Mutating a minibinder against an acetolactate synthase small subunit

The target is the acetolactate synthase small subunit from Flavobacterium.

Target sequence: MNRKQEFTITIYTENANGLINRIALLFFKMKININSINAGPTEVSDIQRFTIVVVDTDDTIRKLAYLLEKQVDVLKVYYYTNEELIWQEMALYKVPTKIMVSRTQGIQILREYKISILVIRKDYTVFEVTGHRDEINELMEVLKPLGLEEFSISSRIAVAKNGYGLHRIMGK

Starting binder sequence: MTKEELEKMSDEELEEYIEELIKELEKYDPIAAKNAKIVFKFIKETGKDSDNYKDSLIEFAMLIEGFIKDLKNN

Here is the predicted structure of the unmutated complex.
């Protein structure tokens, strides 16, 4: 079945800043929809990893991965379905404090979502939820009519369920 | 714009120019414009303190300019 689904692409490099524009060019040419991009350190010194969330068909992502592996400075490219990953995204929500202290609404929010309160001020409260994008978006929609003042979400971080650590891939 | 003309711009002027380019790109290809916004955010968040930030902005601006030009010719 050649239907579109969400994939996470990991790209390993020693030069993330030099590589970003080459990556962008490929995504533009192939018209692949990007949901998020980040890059950061790995468990191996000097090796960085891009984590890119995209929605497309398996065939298209396979071709993209092949082309990415041919780019200068790319060490390895992998792609995964959501079922092959353990992954998280983090969100911050700024709301009027009054909804957090309401006996009905405040208690319901705390019970239904695993929130961490970061700041309580007289006029606003900021709290954090770490989890999957669907749950994060669901909470955002619940909070909008209640007076959601500000919302911010991170890009994805992930590790493979049954894949190999970078030392095993690069060192073996 | 030429690379030399872009090099004369400040980082802030380049950032504003790129925002204008993305708005223009959106008229031709909304998906490409969305992707450009995401990549631009990444460049700003990860590169602002690097010695190569201005070069990264210039390269990105030229990339978008080229893509818009190709879309206008099709």
């Amino acid at each position: 079945m050649n239907r579109k689904q969400e994939f996470t692409i990991t790209i390993y490099t020693e030069n993330a800043n030099g590589l970003i524009n080459r990556i962008a060019l490929l995504f533009f040419k192939m018209k692949i929809n990007i949901n998020s991009i980040n890059a950061g350190p790995t468990e191996v010194s000097d090796i960085q990893r891009f984590t890119i969330v995209v929605v497309d068909t398996d065939d298209t992502i396979r071709k993209l991965a092949y082309l990415l592996e041919k780019q200068v400075d790319v060490l390895k490219v992998y792609y995964y379905t959501n079922e092959e990953l353990i992954w998280q995204e983090m969100a911050l929500y700024k709301v009027p404090t009054k909804i957090m202290v309401s006996r009905t609404q405040g208690i319901q929010i705390l019970r239904e979502y695993k929130i961490s309160i970061l700041v309580i001020r007289k006029d606003y409260t900021v709290f954090e939820v770490t989890g999957h994008r669907d749950e994060i978006n669901e909470l955002m929609e619940v909070l909008k009519p209640l007076g959601l003042e500000e919302f911010s979400i991170s890009s994805r971080i992930a590790v493979a369920k049954n894949g190999y650590g970078l030392h095993r891939i690069m060192g073996k | 714009m030429t690379k030399e003309e872009l090099e004369k711009m400040s980082d802030e002027e380049l950032e504003e120019y790129i925002e204008e380019l993305i708005k223009e790109l959106e008229k031709y290809d909304p998906i490409a414009a969305k992707n450009a916004k995401i990549v631009f955010k990444f460049i700003k968040e990860t590169g602002k303190d690097s010695d190569n930030y201005k070069d990264s902005l210039i390269e990105f601006a030229m990339l978008i300019e080229g893509f818009i030009k190709d879309l206008k010719n099709n």

All structures and binding effects here are computed, and none has been tested by experiment.

Trial 1 combines F42M and E59L. Relative to the starting sequence, the predicted interaction is neither stronger nor weaker. Originally, binder F42 in helix 3 rests against target I20, I37, N38, A39 and F50, while binder E59 in helix 4 hydrogen-bonds to target N21. The variant docks elsewhere, with M42 on target I115, I117 and F127 and L59 on target I120 and R121, so the tie says little about the original site. The starting design remains the parent sequence.

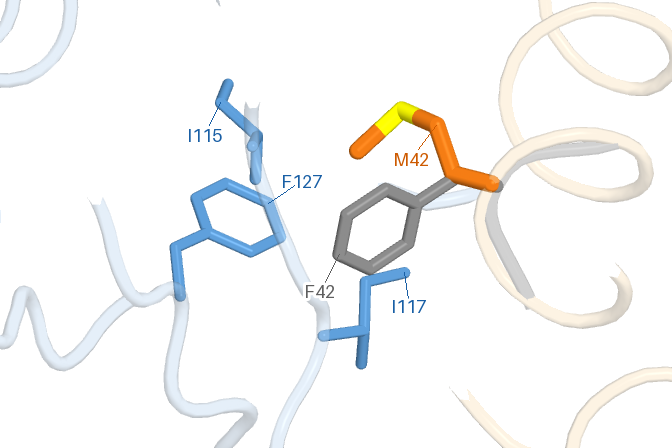
F42M near target I115, I117 and F127 (blue), with the old side chain gray, the new one orange and the old binder laid onto the new pose. Only one of the repeated predictions is pictured each time, with dashes for its possible hydrogen bonds; a bond that most other predictions lack is treated as absent in the text.

Trial 2, E59D with F67L, seems to diminish predicted affinity and is dropped. The variant cannot be placed reliably. Aspartate may be too short to reach target N21, and leucine may cover target F28 less well than the binder's F67 ring, but the effects cannot be separated.

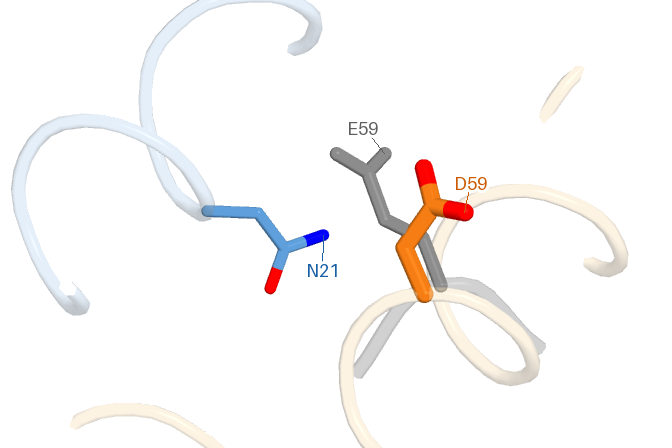
E59D beside target N21.

Trial 3 makes F42M alone. Modeled binding deteriorates sharply, no dependable pose emerges, and the parent sequence stays. A flexible methionine probably cannot replace the broad ring lying between target I20 and the strand residues around I37.

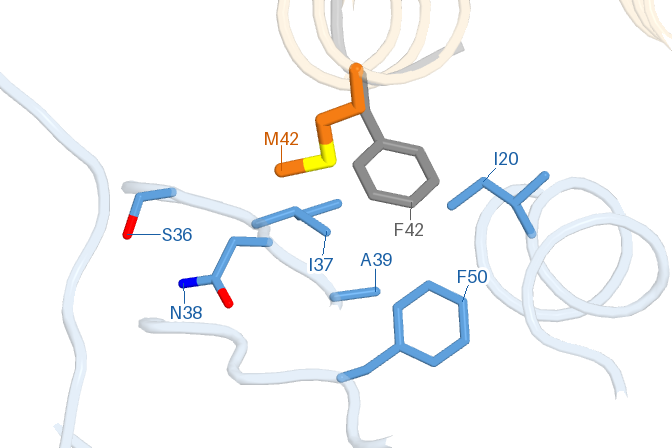
F42M laid onto the earlier pose, among target I20, I37, N38, A39 and F50.

Trial 4 introduces I31E in helix 3, making the predicted interaction much weaker than the parent's. Binder I31 only grazes target K31. A glutamate might have paired with that lysine, but the variant has no reliable placement, and so slight an original contact does not explain the loss. I31 is retained.

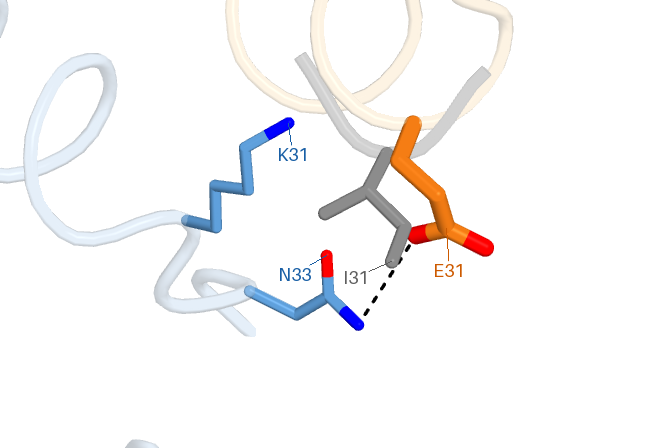
I31E near target K31 and N33.

Trial 5, A32I, seems to enhance predicted affinity greatly. Binder A32 in helix 3 hardly reaches target F28, whereas isoleucine presses against both F28 and K31 of the target. The larger hydrophobic side chain probably fills spare room beside the ring. Binder I31, V39 and F67 also gain packing against target K31, F28 and L25, respectively. This variant becomes the parent sequence.

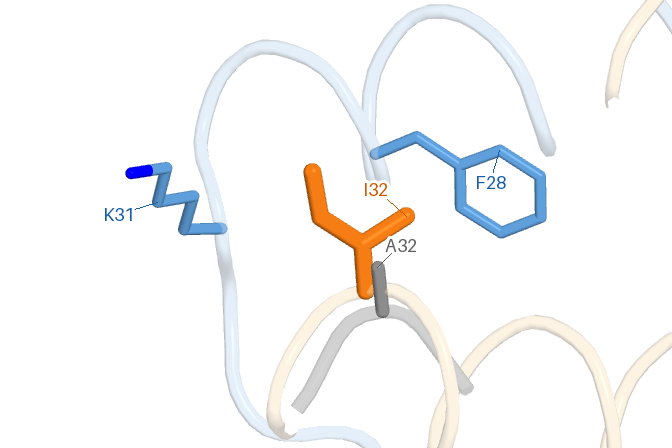
A32I beside target F28 and K31.

Trial 6 pairs N35F with S56L. Computed binding deteriorates severely, the pose becomes uncertain, and neither is kept. Binder N35 in helix 3 hydrogen-bonds to the backbone of target I32 and I34, which a phenylalanine side chain cannot do. Binder S56 bonds to target N21 through its own backbone, so any harm from leucine might come from bulk.

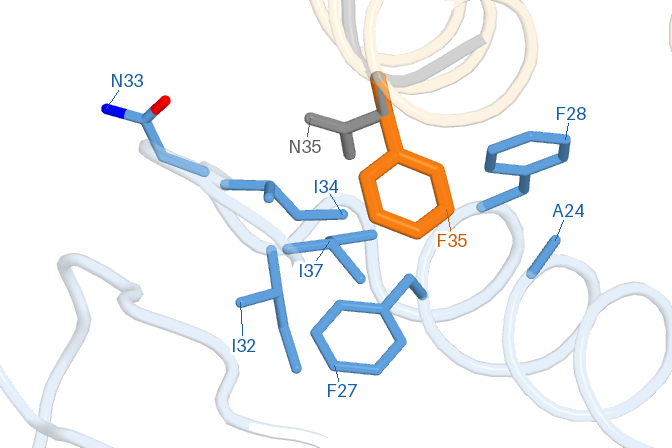
N35F laid onto the earlier pose, near target F28, I32, N33 and I34.

Trial 7 makes N35K alone. Relative to the parent sequence, the modeled interaction is far weaker, with no trustworthy pose. Lysine can donate hydrogen bonds, but it is charged and probably too long for the spot where the short amide meets the target backbone beside F28 and I34. Binder N35 stays.

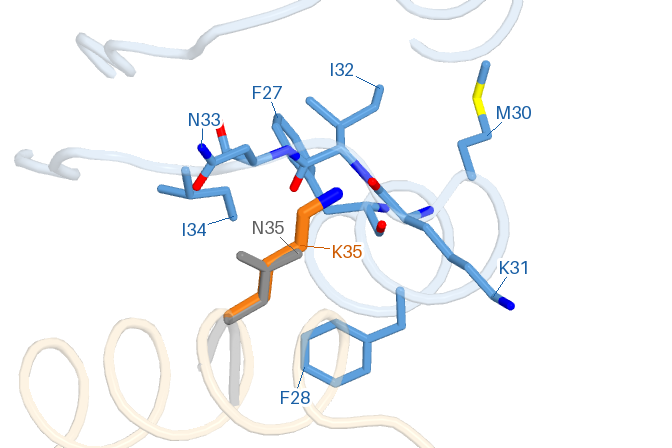
N35K laid onto the earlier pose, near target F28, K31, I32 and I34.

Trial 8, D29L with E59D, seems to cut predicted affinity steeply and is discarded. Leucine removes the charge that lets binder loop residue D29 form a salt bridge with target K31, while aspartate shortens the side chain bonded to target N21. Either could contribute, and the variant's placement is unresolved.

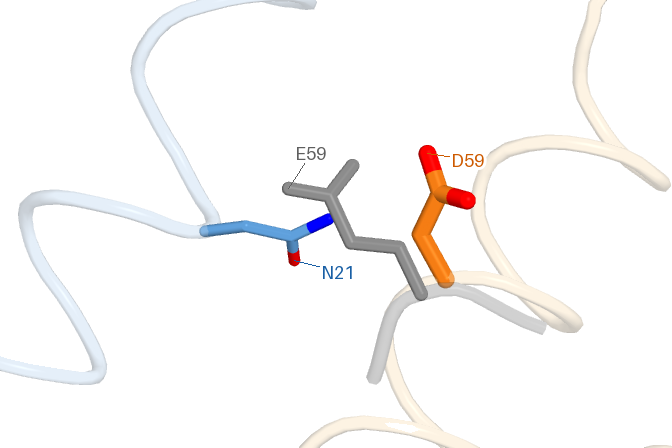
E59D next to target N21.

Trial 9 combines F42V, F60E and L63W. Predicted binding deteriorates heavily, without a credible pose, and the parent sequence stands. Valine shrinks the side chain facing target I20 and I37. In helix 4, glutamate brings charge toward target F28, and tryptophan may crowd target L25 and F28. No single mutation can be blamed.

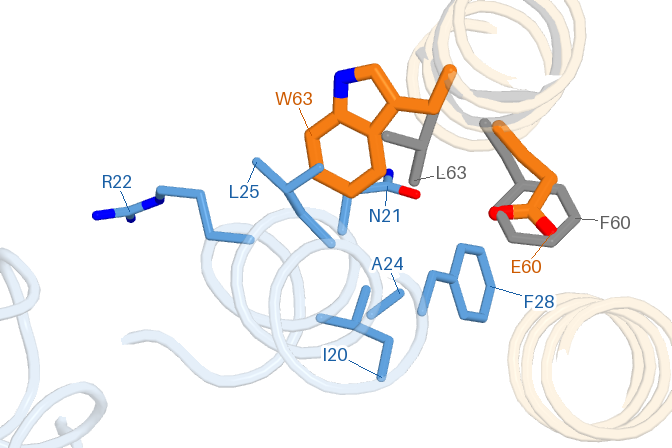
L63W and F60E laid onto the earlier pose, near target N21, A24, L25 and F28.

Trial 10 introduces A36L and F60W, which make the computed interaction much weaker than the parent's. Binder A36 and F60 both already touch target F28, so enlarging them together may overfill the space around it. There is no reliable pose to confirm this, and both mutations are dropped.

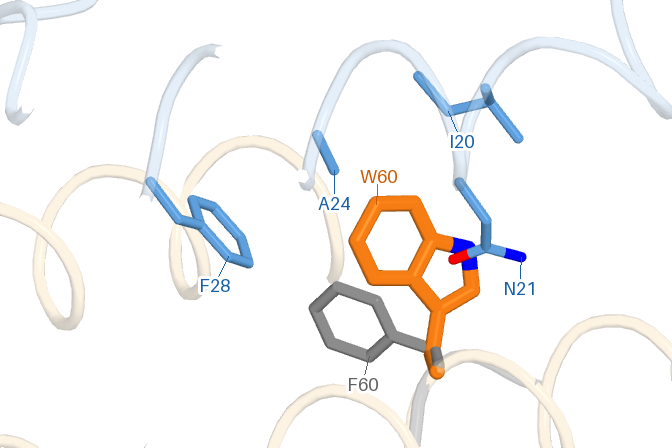
F60W laid onto the earlier pose, near target I20, N21, A24 and F28.

Trial 11, D29Y with I38V, seems to diminish modeled affinity greatly. Binder Y29 merely brushes target K31, where aspartate made a salt bridge. Binder V38 still meets target I37 but no longer reaches target I34. The lost charge pair, the thinner packing or both may be responsible, and the parent sequence is unchanged.

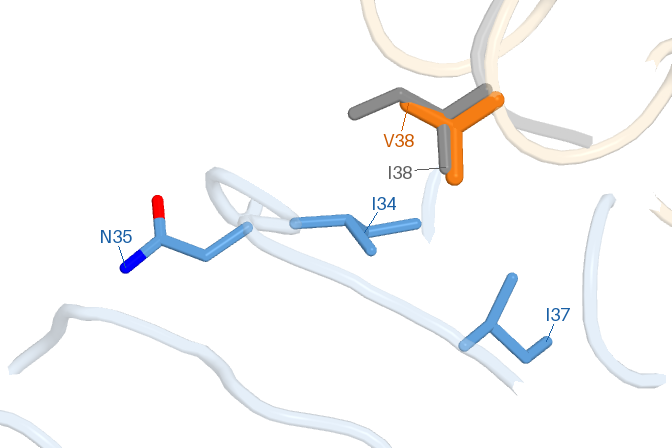
I38V beside target I34, N35 and I37.

Trial 12 pairs I32L with N35H, and predicted binding improves. Binder L32 keeps the contacts with target F28 and K31. Binder H35 preserves the hydrogen bond to the backbone of target I34 and adds one to target N33, while giving up the bond to target I32 and packing on F28 and I34. Compact and polar, histidine may stand in for asparagine better than lysine or phenylalanine can.

Elsewhere, binder I38 gains contact with target N35, and binder F42 and I43 with target A24. Binder D29 loses its salt bridge, I31 its packing on target K31, and K34 its bond to target N33. The salt bridge therefore looks dispensable here. Neither mutation can be credited alone, and both enter the parent sequence.

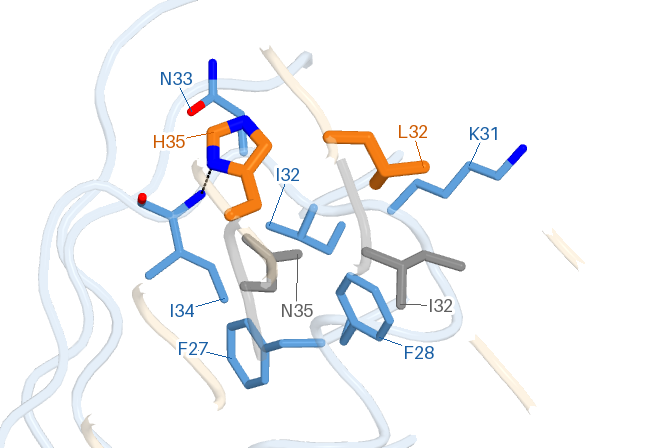
N35H and I32L near target F28, K31, I32, N33 and I34.

Trial 13 combines H35N, I43M and F60M. Relative to the parent sequence, the predicted interaction is stronger. Binder N35 again bonds to the backbone of both target I32 and I34. Binder M43 keeps target A24 and L25 and also reaches N21, while binder M60 lies against target L25 and F28 as phenylalanine did. Binder K34 gains hydrogen bonds to target N33 and the I34 backbone, and binder I31 meets target N33, although binder L32 leaves target F28. Flexible methionines may fit the target helix more closely, but their share cannot be separated from the restored asparagine's. All three are carried forward.

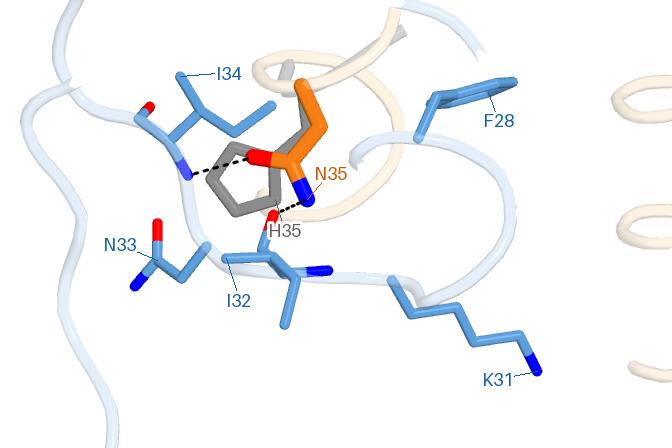
H35N near target F28, K31, I32, N33 and I34.

Trial 14, F42R with E59Y, seems to lower computed affinity sharply and is rejected. The binder moves to another surface, where R42 skims target L118 and Y59, whose predecessor touched target L25, meets target T97, V101 and K122. Arginine's charge plausibly suits the largely nonpolar F42 site poorly, though E59Y may contribute.

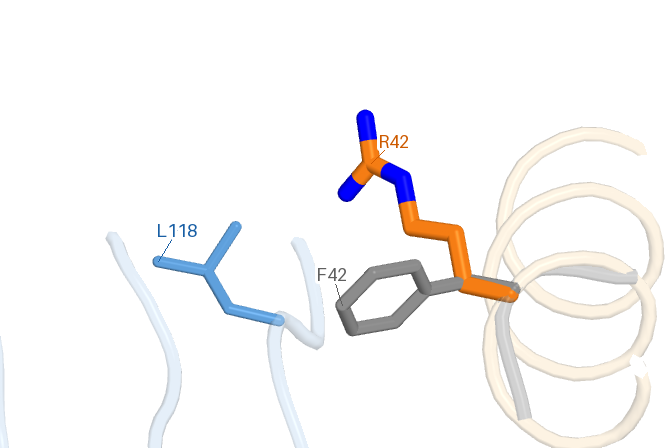
F42R near target L118, with the old binder laid onto the new pose.

Trial 15 makes I31H, M43Y and F67D. Modeled binding deteriorates greatly, no convincing pose is found, and none is kept. Histidine alters the contact with target N33, tyrosine may be too bulky against target N21, A24 and L25, and aspartate removes a ring lying on target F28, K29 and K31. Their separate effects are unknown.

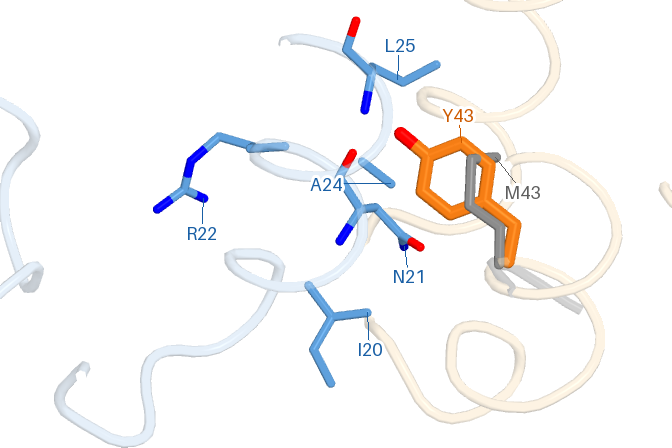
M43Y laid onto the earlier pose, near target I20, N21, A24 and L25.

Trial 16 introduces S50T in a binder loop, leaving the predicted interaction about as strong as the parent's. Serine sits at the fringe of target N17, G18 and N21. Threonine contacts G18 and hydrogen-bonds to N21, but binder M43 loses touch with target A24. These changes may offset each other, and S50 is retained.

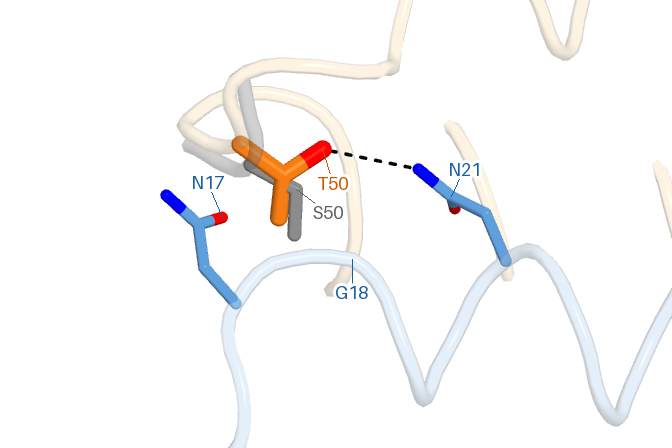
S50T near target N17, G18 and N21.

The best design overall comes from trial 13. It differs from the start by A32L, I43M and F60M, is predicted to bind far better, and has a confidently modeled interface.

Final binder sequence: MTKEELEKMSDEELEEYIEELIKELEKYDPILAKNAKIVFKFMKETGKDSDNYKDSLIEMAMLIEGFIKDLKNN

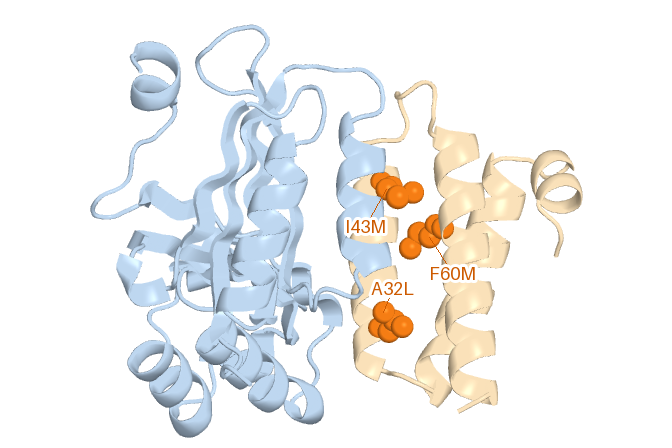
The final complex, with the target pale blue, the binder pale orange and the side chains that differ from the start as orange spheres.

The predictions favor a binder whose helices 3 and 4 wrap nonpolar side chains around target A24, L25 and F28. The clearest gain comes from enlarging binder position 32 to isoleucine, and leucine also serves there. Binder A36, V39, M43, M60, L63, I64 and F67 complete this surface, with the methionines supported only as part of a combined change. Along the target strand, the models favor phenylalanine at binder position 42, isoleucine at 38, and a compact hydrogen-bonding residue at 35, asparagine or possibly histidine, that reaches the backbone of target I34.

They disfavor lysine at binder position 35, glutamate at 31 and replacement of F42. Combined mutations also argue, less directly, against acidic residues at 60 or 67, aspartate at 59, and enlarging 36 and 60 together where target F28 is already covered.